# Tuning an antibody against an ABM domain protein

The target is an ABM domain-containing protein from a Rubrobacteraceae bacterium. The site is a mostly helical surface, where aromatic and other greasy side chains sit among acidic residues and neighbouring loops.

Target sequence: MFARVTQLDVRPERLHEGHREIEEHVIPALRMQVGYSGGLLLANPGGGKMLAVSLWEDEQKMHATDEASHWFRVFGADVTEGTVTDVENYEVYQARLTHPEP

Starting antibody Fv, heavy and light chains: VH: EVQLVESGGGLVQPGGSLRLSCAASGFTSSRDSANWVRQAPGKGLEWVSYISANGRETYYADSVKGRFTISRDNAKNSLYLQMNSLRAEDTAVYYCARSNFSFSPGGLTDLITYWGQGTLVTVSS VL: DIVMTQSPLSLPVTPGEPASISCRSSQSLDGVVVVNFVDWYLQKPGQSPQLLIYLVSNRASGVPDRFSGSGSGTDFTLKISRVEAEDVGVYYCMQSLGKYTFGQGTRLEIK

Computed backbone of the complex, before any changes:
């Protein structure tokens, strides 16, 4: 499993609307991709930094979206009035989630 | 009515600098990105640079990276291209072009829809 | 970069006859499923470019229905069902999947 991690500096007051725009326009496109295995959209408590993580079955399927992911990053920076500061690819060594409710 | 008007073109010696401007009027979208596209005399179109609507994301063609800087002033509806270390191969008509995101279920792109009239830059000894 | 290769580069036509312009990309423009990121522009003599067709087959506002686009993957085509004198100019395909790249242009001329 592989991950593409995008770091953004964002305006904290734009997080709510920025998240909504990303959920409406970017997430549906990612979910249609072959090999998309989920993702995380993280913001620090101060609200000035965001990490967008997309998960992929393998490296080839992650790289099949290299060109289109450029537009996802530009759109995300625009709606958060922010800036893309880093993009890195990772091999996922372990991923575990637990649900807090019954 | 949408209008884009470029200015700042002219004759410059190799190694010189010019600053192009593009004034926009009649836009109704708050999320239009901007581009510079050039056309050498008798040649085809070549994309030069992109700047996002908020001005924070910029991209350049490899042929101009490190020499050209795109910027915008949204309060003035203006786009700029600072061109440094000019070369003879930079001789072209420079077009200002505006774009906005086009969405589909499978993806999104920034669609170039409006073009200015162009301004001529000549780099010659 | 994605290279866009147009064919032919020069297209002399007789008015009233059909015309067809081919554009081939160096890699698939499907993007991420179903969507092909190809636009077509026309530059009439002495004018700036104008958007003609977007996302393969959608006509821009004011474009006559004699213009149509088709294709997928790496192969795209612009067709004019009946060429008129006002259609002369240079036709460019462009990919918008990544950083924009134009084809070399096809000069359409009246015989």
């Amino acid at each position: 499993m592989f991950a593409r991690v995008t770091q953004l500096d964002v305006r904290p007051e734009r997080l709510h609307e920025g998240h909504r725009e990303i959920e409406e326009h970017v997430i549906p496109a990612l979910r249609m991709q072959v090999g998309y295995s989920g993702g995380l959209l993280l913001a620090n408590p101060g609200g000035g930094k965001m990490l967008a993580v997309s998960l992929w079955e393998d490296e080839q399927k992650m790289h099949a979206t290299d060109e289109a992911s450029h537009w996802f990053r530009v759109f995300g920076a625009d709606v958060t009035e922010g800036t893309v500061t880093d993009v890195e690819n990772y091999e996922v060594y372990q991923a575990r989630l637990t649900h807090p409710e019954p | 009515e949408v209008q884009l008007v470029e200015s700042g073109g002219g004759l410059v010696q190799p190694g010189g600098s010019l600053r192009l401007s593009c004034a926009a009027s009649g836009f109704t979208s708050s999320r239009d990105s901007a581009n510079w596209v050039r056309q050498a005399p008798g040649k085809g179109l070549e994309w030069v640079s992109y700047i996002s609507a908020n001005g924070r994301e910029t991209y350049y063609a490899d042929s101009v990276k490190g020499r050209f800087t795109i910027s915008r002033d949204n309060a003035k509806n203006s786009l700029y291209l600072q061109m440094n270390s000019l070369r003879a191969e930079d001789t072209a008509v420079y077009y200002c072009a505006r774009s906005n995101f086009s969405f589909s279920p499978g993806g999104l792109t920034d669609l170039i829809t409006y073009w200015g009239q162009g301004t001529l830059v000549t780099v010659s000894s | 970069d994605i290279v866009m290769t147009q064919s032919p580069l020069s297209l002399p036509v007789t008015p009233g006859e059909p015309a067809s312009i081919s554009c081939r990309s160096s890699q698939s423009l499907d993007g991420v499923v179903v969507v092909n990121f190809v636009d077509w522009y026309l530059q009439k003599p002495g004018q700036s470019p104008q958007l003609l067709i977007y996302l393969v087959s959608n006509r821009a506002s004011g474009v006559p229905d004699r213009f149509s686009g088709s294709g997928s993957g790496t192969d795209f085509t612009l067709k004019i069902s009946r060429v008129e004198a006002e259609d002369v100019g240079v036709y460019y395909c462009m990919q918008s999947l990544g950083k924009y790249t134009f084809g070399q242009g096809t000069r359409l001329e009246i015989k």

Numbering runs sequentially along each chain rather than following an antibody scheme. Antibody residues are marked heavy or light, and unmarked residues belong to the target. Every structure and outcome here is a model's presumably reasonable guess, and none has been measured.

At the start, heavy Y50, F101 and L108 and light Y100 gather around a patch formed by W71, F72, V74 and F75. CDR-H2 reaches toward A77, G82 and V84, while CDR-L1 lies by Q33. Each candidate is built from the best design so far, the incumbent, and compared with it.

1. Heavy R56K with light S96T is predicted to be harmful. In the incumbent, heavy R56 rests against G82 and the backbone of light S96 hydrogen bonds to W71. Lysine keeps the positive charge, while threonine adds a branch next to the backbone. The model cannot place this candidate reliably, so there are no new contacts to explain the loss. The starting design stays.

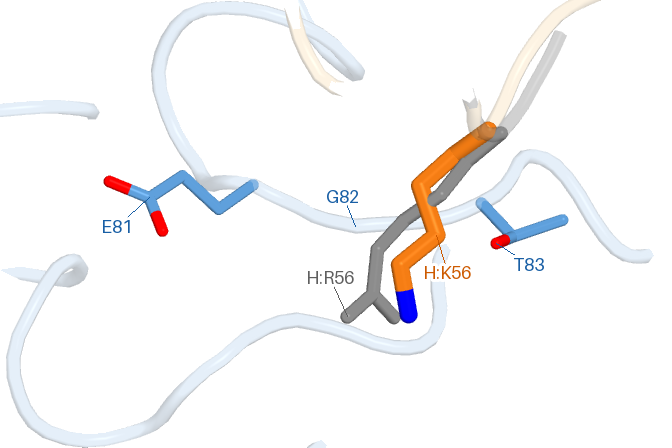
Heavy R56K near E81, G82 and T83, with the old side chain in gray, the new one in orange and target residues in blue. Dashes in these pictures mark polar contacts in a single prediction; the discussion ignores those that don't recur across predictions.

2. Heavy R56K/P105G is predicted to be harmless, but no improvement. Heavy K56 keeps the contact with G82 and adds a hydrogen bond to the backbone of E81. Heavy P105 only grazes P28, A29 and M32, and glycine retains just the touch on M32. Since lysine is tolerated here, suspicion for the previous result shifts toward light S96T. Neither change is kept.

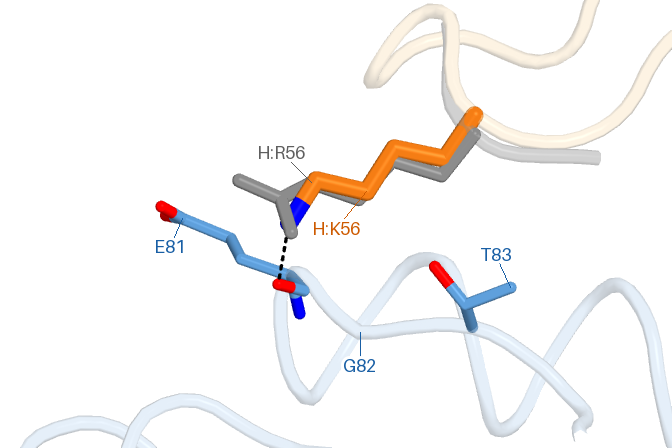
Heavy R56K beside E81, G82 and T83.

3. For heavy Y50I/R56Q with light G31I, the predicted effect is harmful. Heavy Y50 lies against W71 and V74, heavy R56 meets G82, and light G31 brushes A64. Isoleucine cannot offer the broad, flat face of a tyrosine, which may matter beside a tryptophan. With several changes and no dependable placement, that remains a guess, and the incumbent holds.

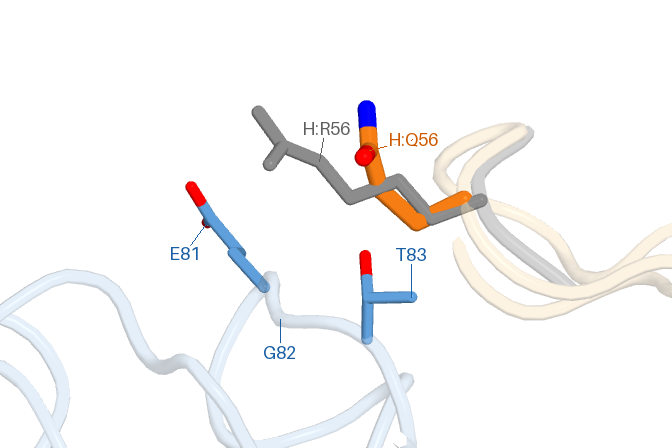
Heavy R56Q with E81, G82 and T83 of the target.

4. Heavy R56N with light S96L is predicted to do harm. The shorter, neutral asparagine replaces the arginine by G82, and a bulky leucine replaces the serine whose backbone bonds to W71. Lost reach or crowding could be responsible, but the modelled complex is too uncertain to tell. Both changes are dropped.

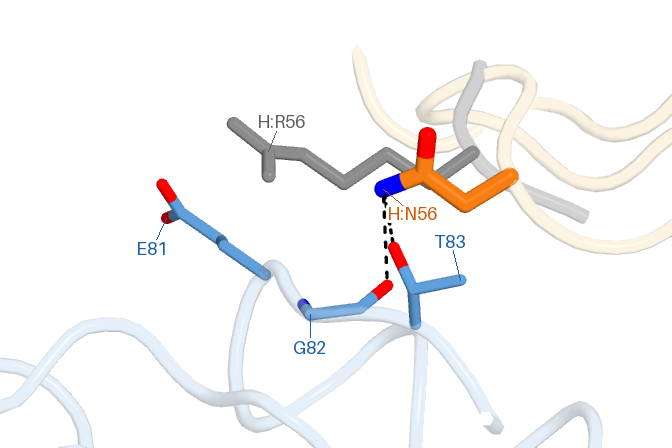
Heavy R56N shown against E81, G82 and T83.

5. The prediction for heavy S52R/A53Y with light G31N is harmful. All the original residues are small and make only glancing contact: heavy S52 with V74, heavy A53 with D78, and light G31 with A64. Arginine and tyrosine may need more room than this part of CDR-H2 has, though no trustworthy arrangement emerges to show it. The starting design remains the incumbent.

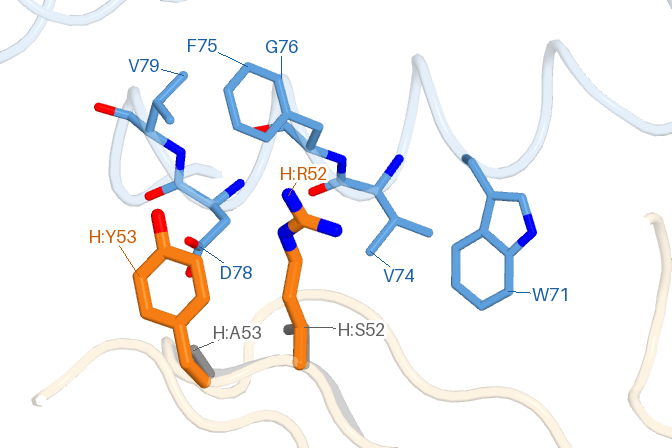
Heavy S52R/A53Y in superimposed models, near W71, V74, F75 and D78.

6. Light V32G is predicted to be helpful. The valine leans on Q33, whereas the glycine makes a backbone-to-backbone hydrogen bond with A64. Glycine has no side chain to accommodate and can adopt backbone angles that valine resists, which probably lets CDR-L1 settle against the helix. Because the change comes alone, the credit is its own. This is the new incumbent.

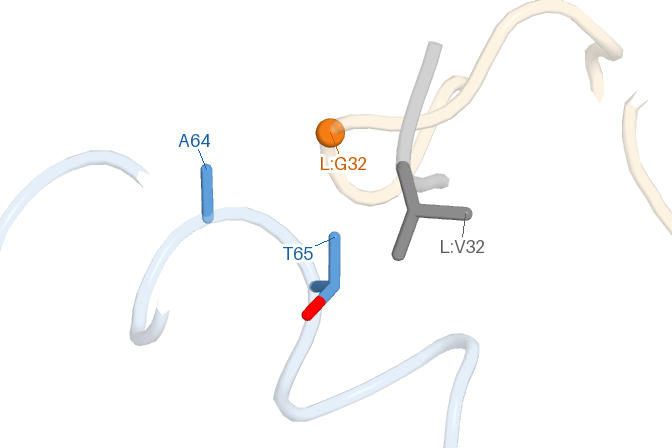
Light V32G in superimposed models, beside A64 and T65.

7. Heavy A53D/Y59Q comes out as harmful in the prediction. The aspartate puts a negative charge close to D78, which the alanine merely skimmed. The glutamine hydrogen bonds to H70 but gives up the tyrosine's snug fit against H70 and V74. Elsewhere, heavy F101 gains contact with D78, and heavy R31 is no longer close to the like-charged R14. Repulsion at D78, the missing ring or both plausibly outweigh those gains, and the candidate is set aside.

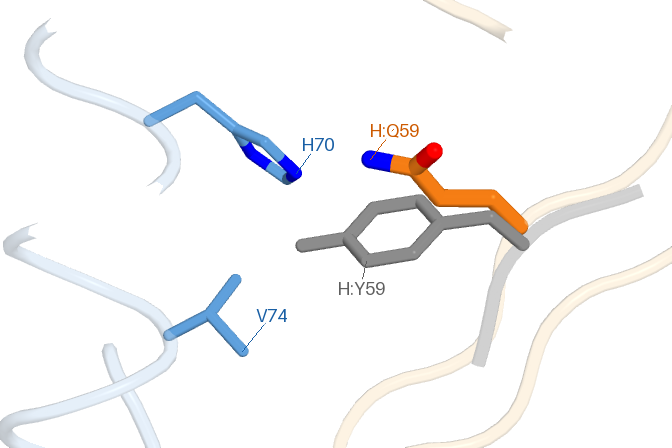
Heavy Y59Q next to H70 and V74.

8. Heavy F103P/D110S with light F37P is predicted to be harmful. In the incumbent, heavy F103 sits against H25 and F75, heavy D110 against W71, and light F37 against A68 and W71. The candidate trades aromatic rings for prolines, which also constrain the backbone, and shortens the aspartate. That could well dismantle the fit around the greasy patch, but the model finds no convincing way to dock it. None of these changes survives.

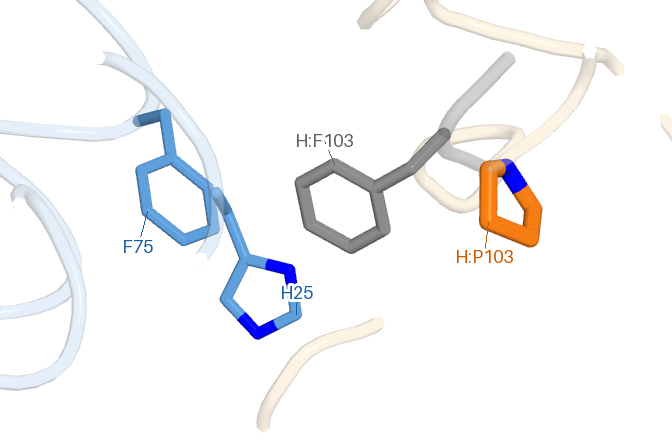
Heavy F103P alongside H25 and F75.

9. With light G32W/Y100D, the forecast is harmful. The largest side chain replaces the glycine that bonds to the backbone of A64, and a short acid replaces the tyrosine lying against W71. A need for close approach at light position 32 would fit both this result and candidate 6. Still, the placement is unreliable and the aspartate could be responsible. Light G32 and Y100 stay.

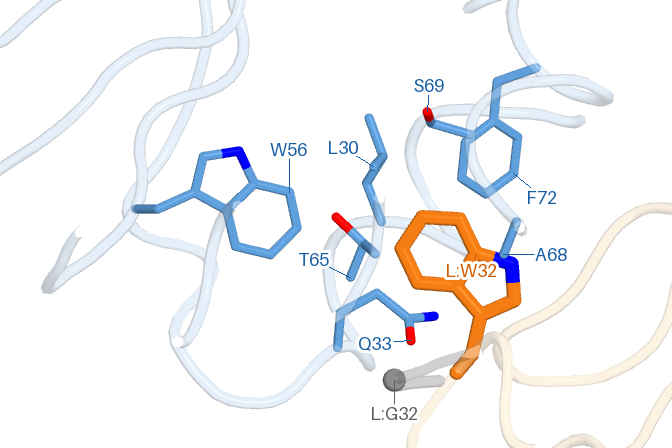
Light G32W in superimposed models, near Q33, T65, A68 and F72.

10. Heavy E57S with light G98N is predicted to help. Heavy position 57 gives up a hydrogen bond to the backbone of V84 and nestles against V74 instead. Light G98 hardly reaches E67, but the asparagine lies along it and forms a hydrogen bond. Heavy N54 also gains a hydrogen bond and close contact with D78, and heavy Y59 bonds to H70. Removing an acid and adding a neutral donor both seem suited to this acid-rimmed site, though their shares cannot be separated. Both are carried forward.

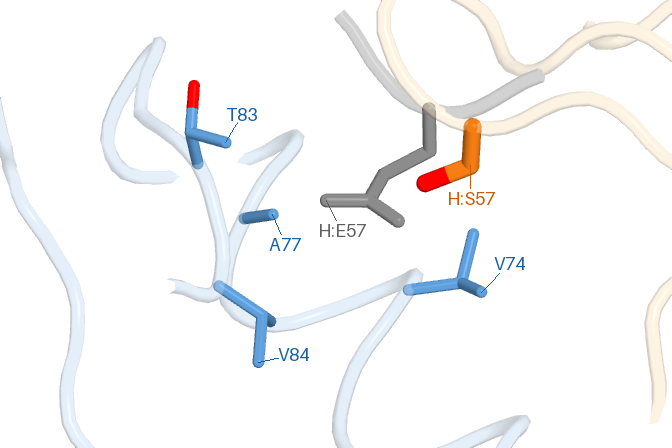
Heavy E57S among V74, A77, T83 and V84.

11. Heavy S104D with light V33T is predicted to be very harmful. Heavy S104 lightly touches A29, and light V33 fits against Q33. Both substitutions increase polarity, and a charge beside the nonpolar A29 could be costly if it is shielded from water. No credible complex is available, so the size of the drop goes unexplained. Candidate 10 remains the incumbent.

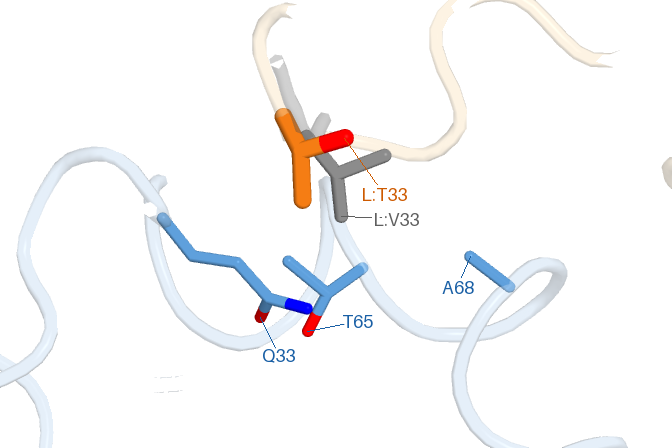
Light V33T in superimposed models, with Q33, T65 and A68.

12. On its own, light L97P is predicted to be severely harmful. The leucine covers E67 and A68, and in this incumbent its backbone hydrogen bonds to H70. Proline loses that bond and makes only faint contact with E67, A68 and W71. Across the interface, heavy N54 also loses its hold on A77 and D78. The likely reading is that a shorter, more rigid residue spoils the fit of CDR-L3 and shifts the whole antibody. The leucine stays.

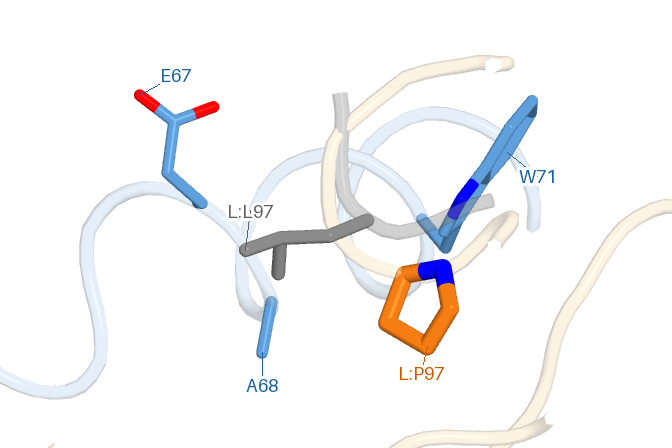
Light L97P facing E67, A68 and W71.

13. For light G31Q/V33L/Y100W, the predicted outcome is strongly harmful. Light Q31 grazes A64 and E67, where the glycine grazed A64, T65 and A68. Light position 33 moves from Q33 to T65 and A68, and light W100 meets W71 as the tyrosine did. New contacts appear, including a salt bridge from heavy R31 to D78, but heavy N54 lets go of D78 and light N98 loses its hydrogen bond to E67. The added bulk may displace these polar anchors. The incumbent is unchanged.

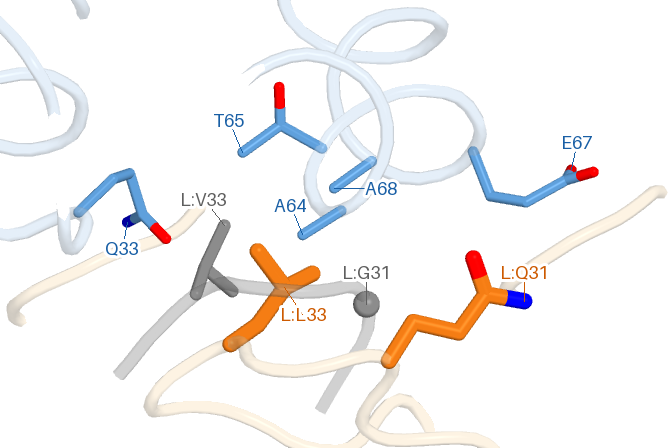
Light V33L/G31Q near Q33, A64, T65, E67 and A68.

14. Light Y100K is predicted to be harmless, leaving things about level. Lysine makes much less contact with W71 than tyrosine does, and the backbone bond from light L97 to H70 disappears. Neither seems essential, perhaps because other residues still enclose W71. This also suggests that losing that bond was not the whole problem in candidate 12. With nothing gained, the tyrosine is retained.

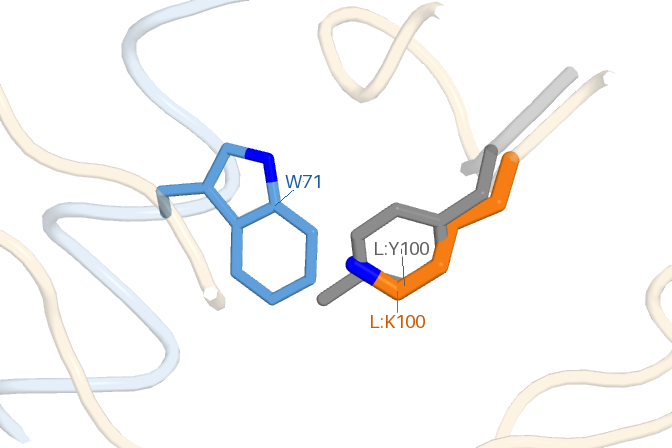
Light Y100K beside W71.

15. Heavy N54S/R56K with light S96D is predicted to be very helpful. Heavy S54 drops the asparagine's hydrogen bonds to the backbones of A77 and G82, keeps those to D78, and settles against E81. Heavy K56 preserves the arginine's bond to the E81 backbone while fitting closely against E81 and G82. Light D96 bonds to W71 through its backbone just as serine did, so its contacts reveal no advantage. Elsewhere, the backbone of heavy G106 bonds to Q33, and light N98 and K99 close in on H70. Hydrogen bonds from heavy Y59 and light L97 to H70, and from light Q27 to E67, are lost. A better-seated CDR-H2 is a plausible explanation, but no single change can claim the gain, and heavy R56K brought none in candidate 2. The whole set is kept.

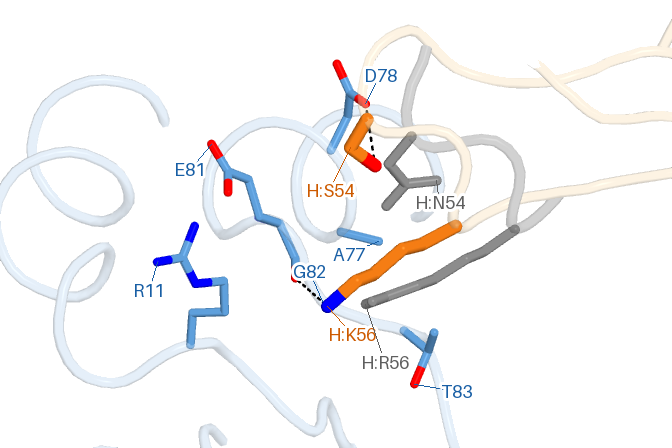
Heavy N54S/R56K near A77, D78, E81 and G82.

Candidate 15 is the overall best, carrying heavy N54S/R56K/E57S and light V32G/S96D/G98N. Its interface is modelled with confidence, and it is predicted to be far better than the start.

Final sequence: VH: EVQLVESGGGLVQPGGSLRLSCAASGFTSSRDSANWVRQAPGKGLEWVSYISASGKSTYYADSVKGRFTISRDNAKNSLYLQMNSLRAEDTAVYYCARSNFSFSPGGLTDLITYWGQGTLVTVSS VL: DIVMTQSPLSLPVTPGEPASISCRSSQSLDGGVVVNFVDWYLQKPGQSPQLLIYLVSNRASGVPDRFSGSGSGTDFTLKISRVEAEDVGVYYCMQDLNKYTFGQGTRLEIK

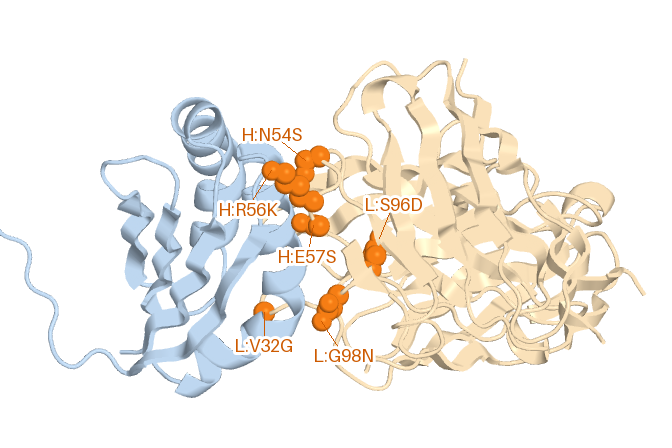
The final complex, with the target in pale blue, the antibody in pale orange and side chains that differ from the start as orange spheres.

What does this target want? The predictions favor aromatic and aliphatic cover over W71, F72, V74 and F75, supplied by heavy Y50, Y59, F101, F103 and L108. Light L97 over E67 and A68 has the clearest individual support among the large side chains, while light position 100 tolerates losing its ring to lysine. At light position 32, the predictions favor glycine.

Around the rim, the favored design offers neutral hydrogen-bond partners to the target's acids: heavy S52 and S54 for D78, and light N98 for E67. It also has a small serine at heavy 57, a lysine at heavy 56 beside E81, and an aspartate at light 96, although these arrived only in combinations.

Above all, the predictions argue against proline at light 97. More tentatively, they discourage an acid at heavy 53 or 104, extra bulk at heavy 52 and 53 or light 31 to 33, and stripping rings from the heavy chain's cover of the greasy patch.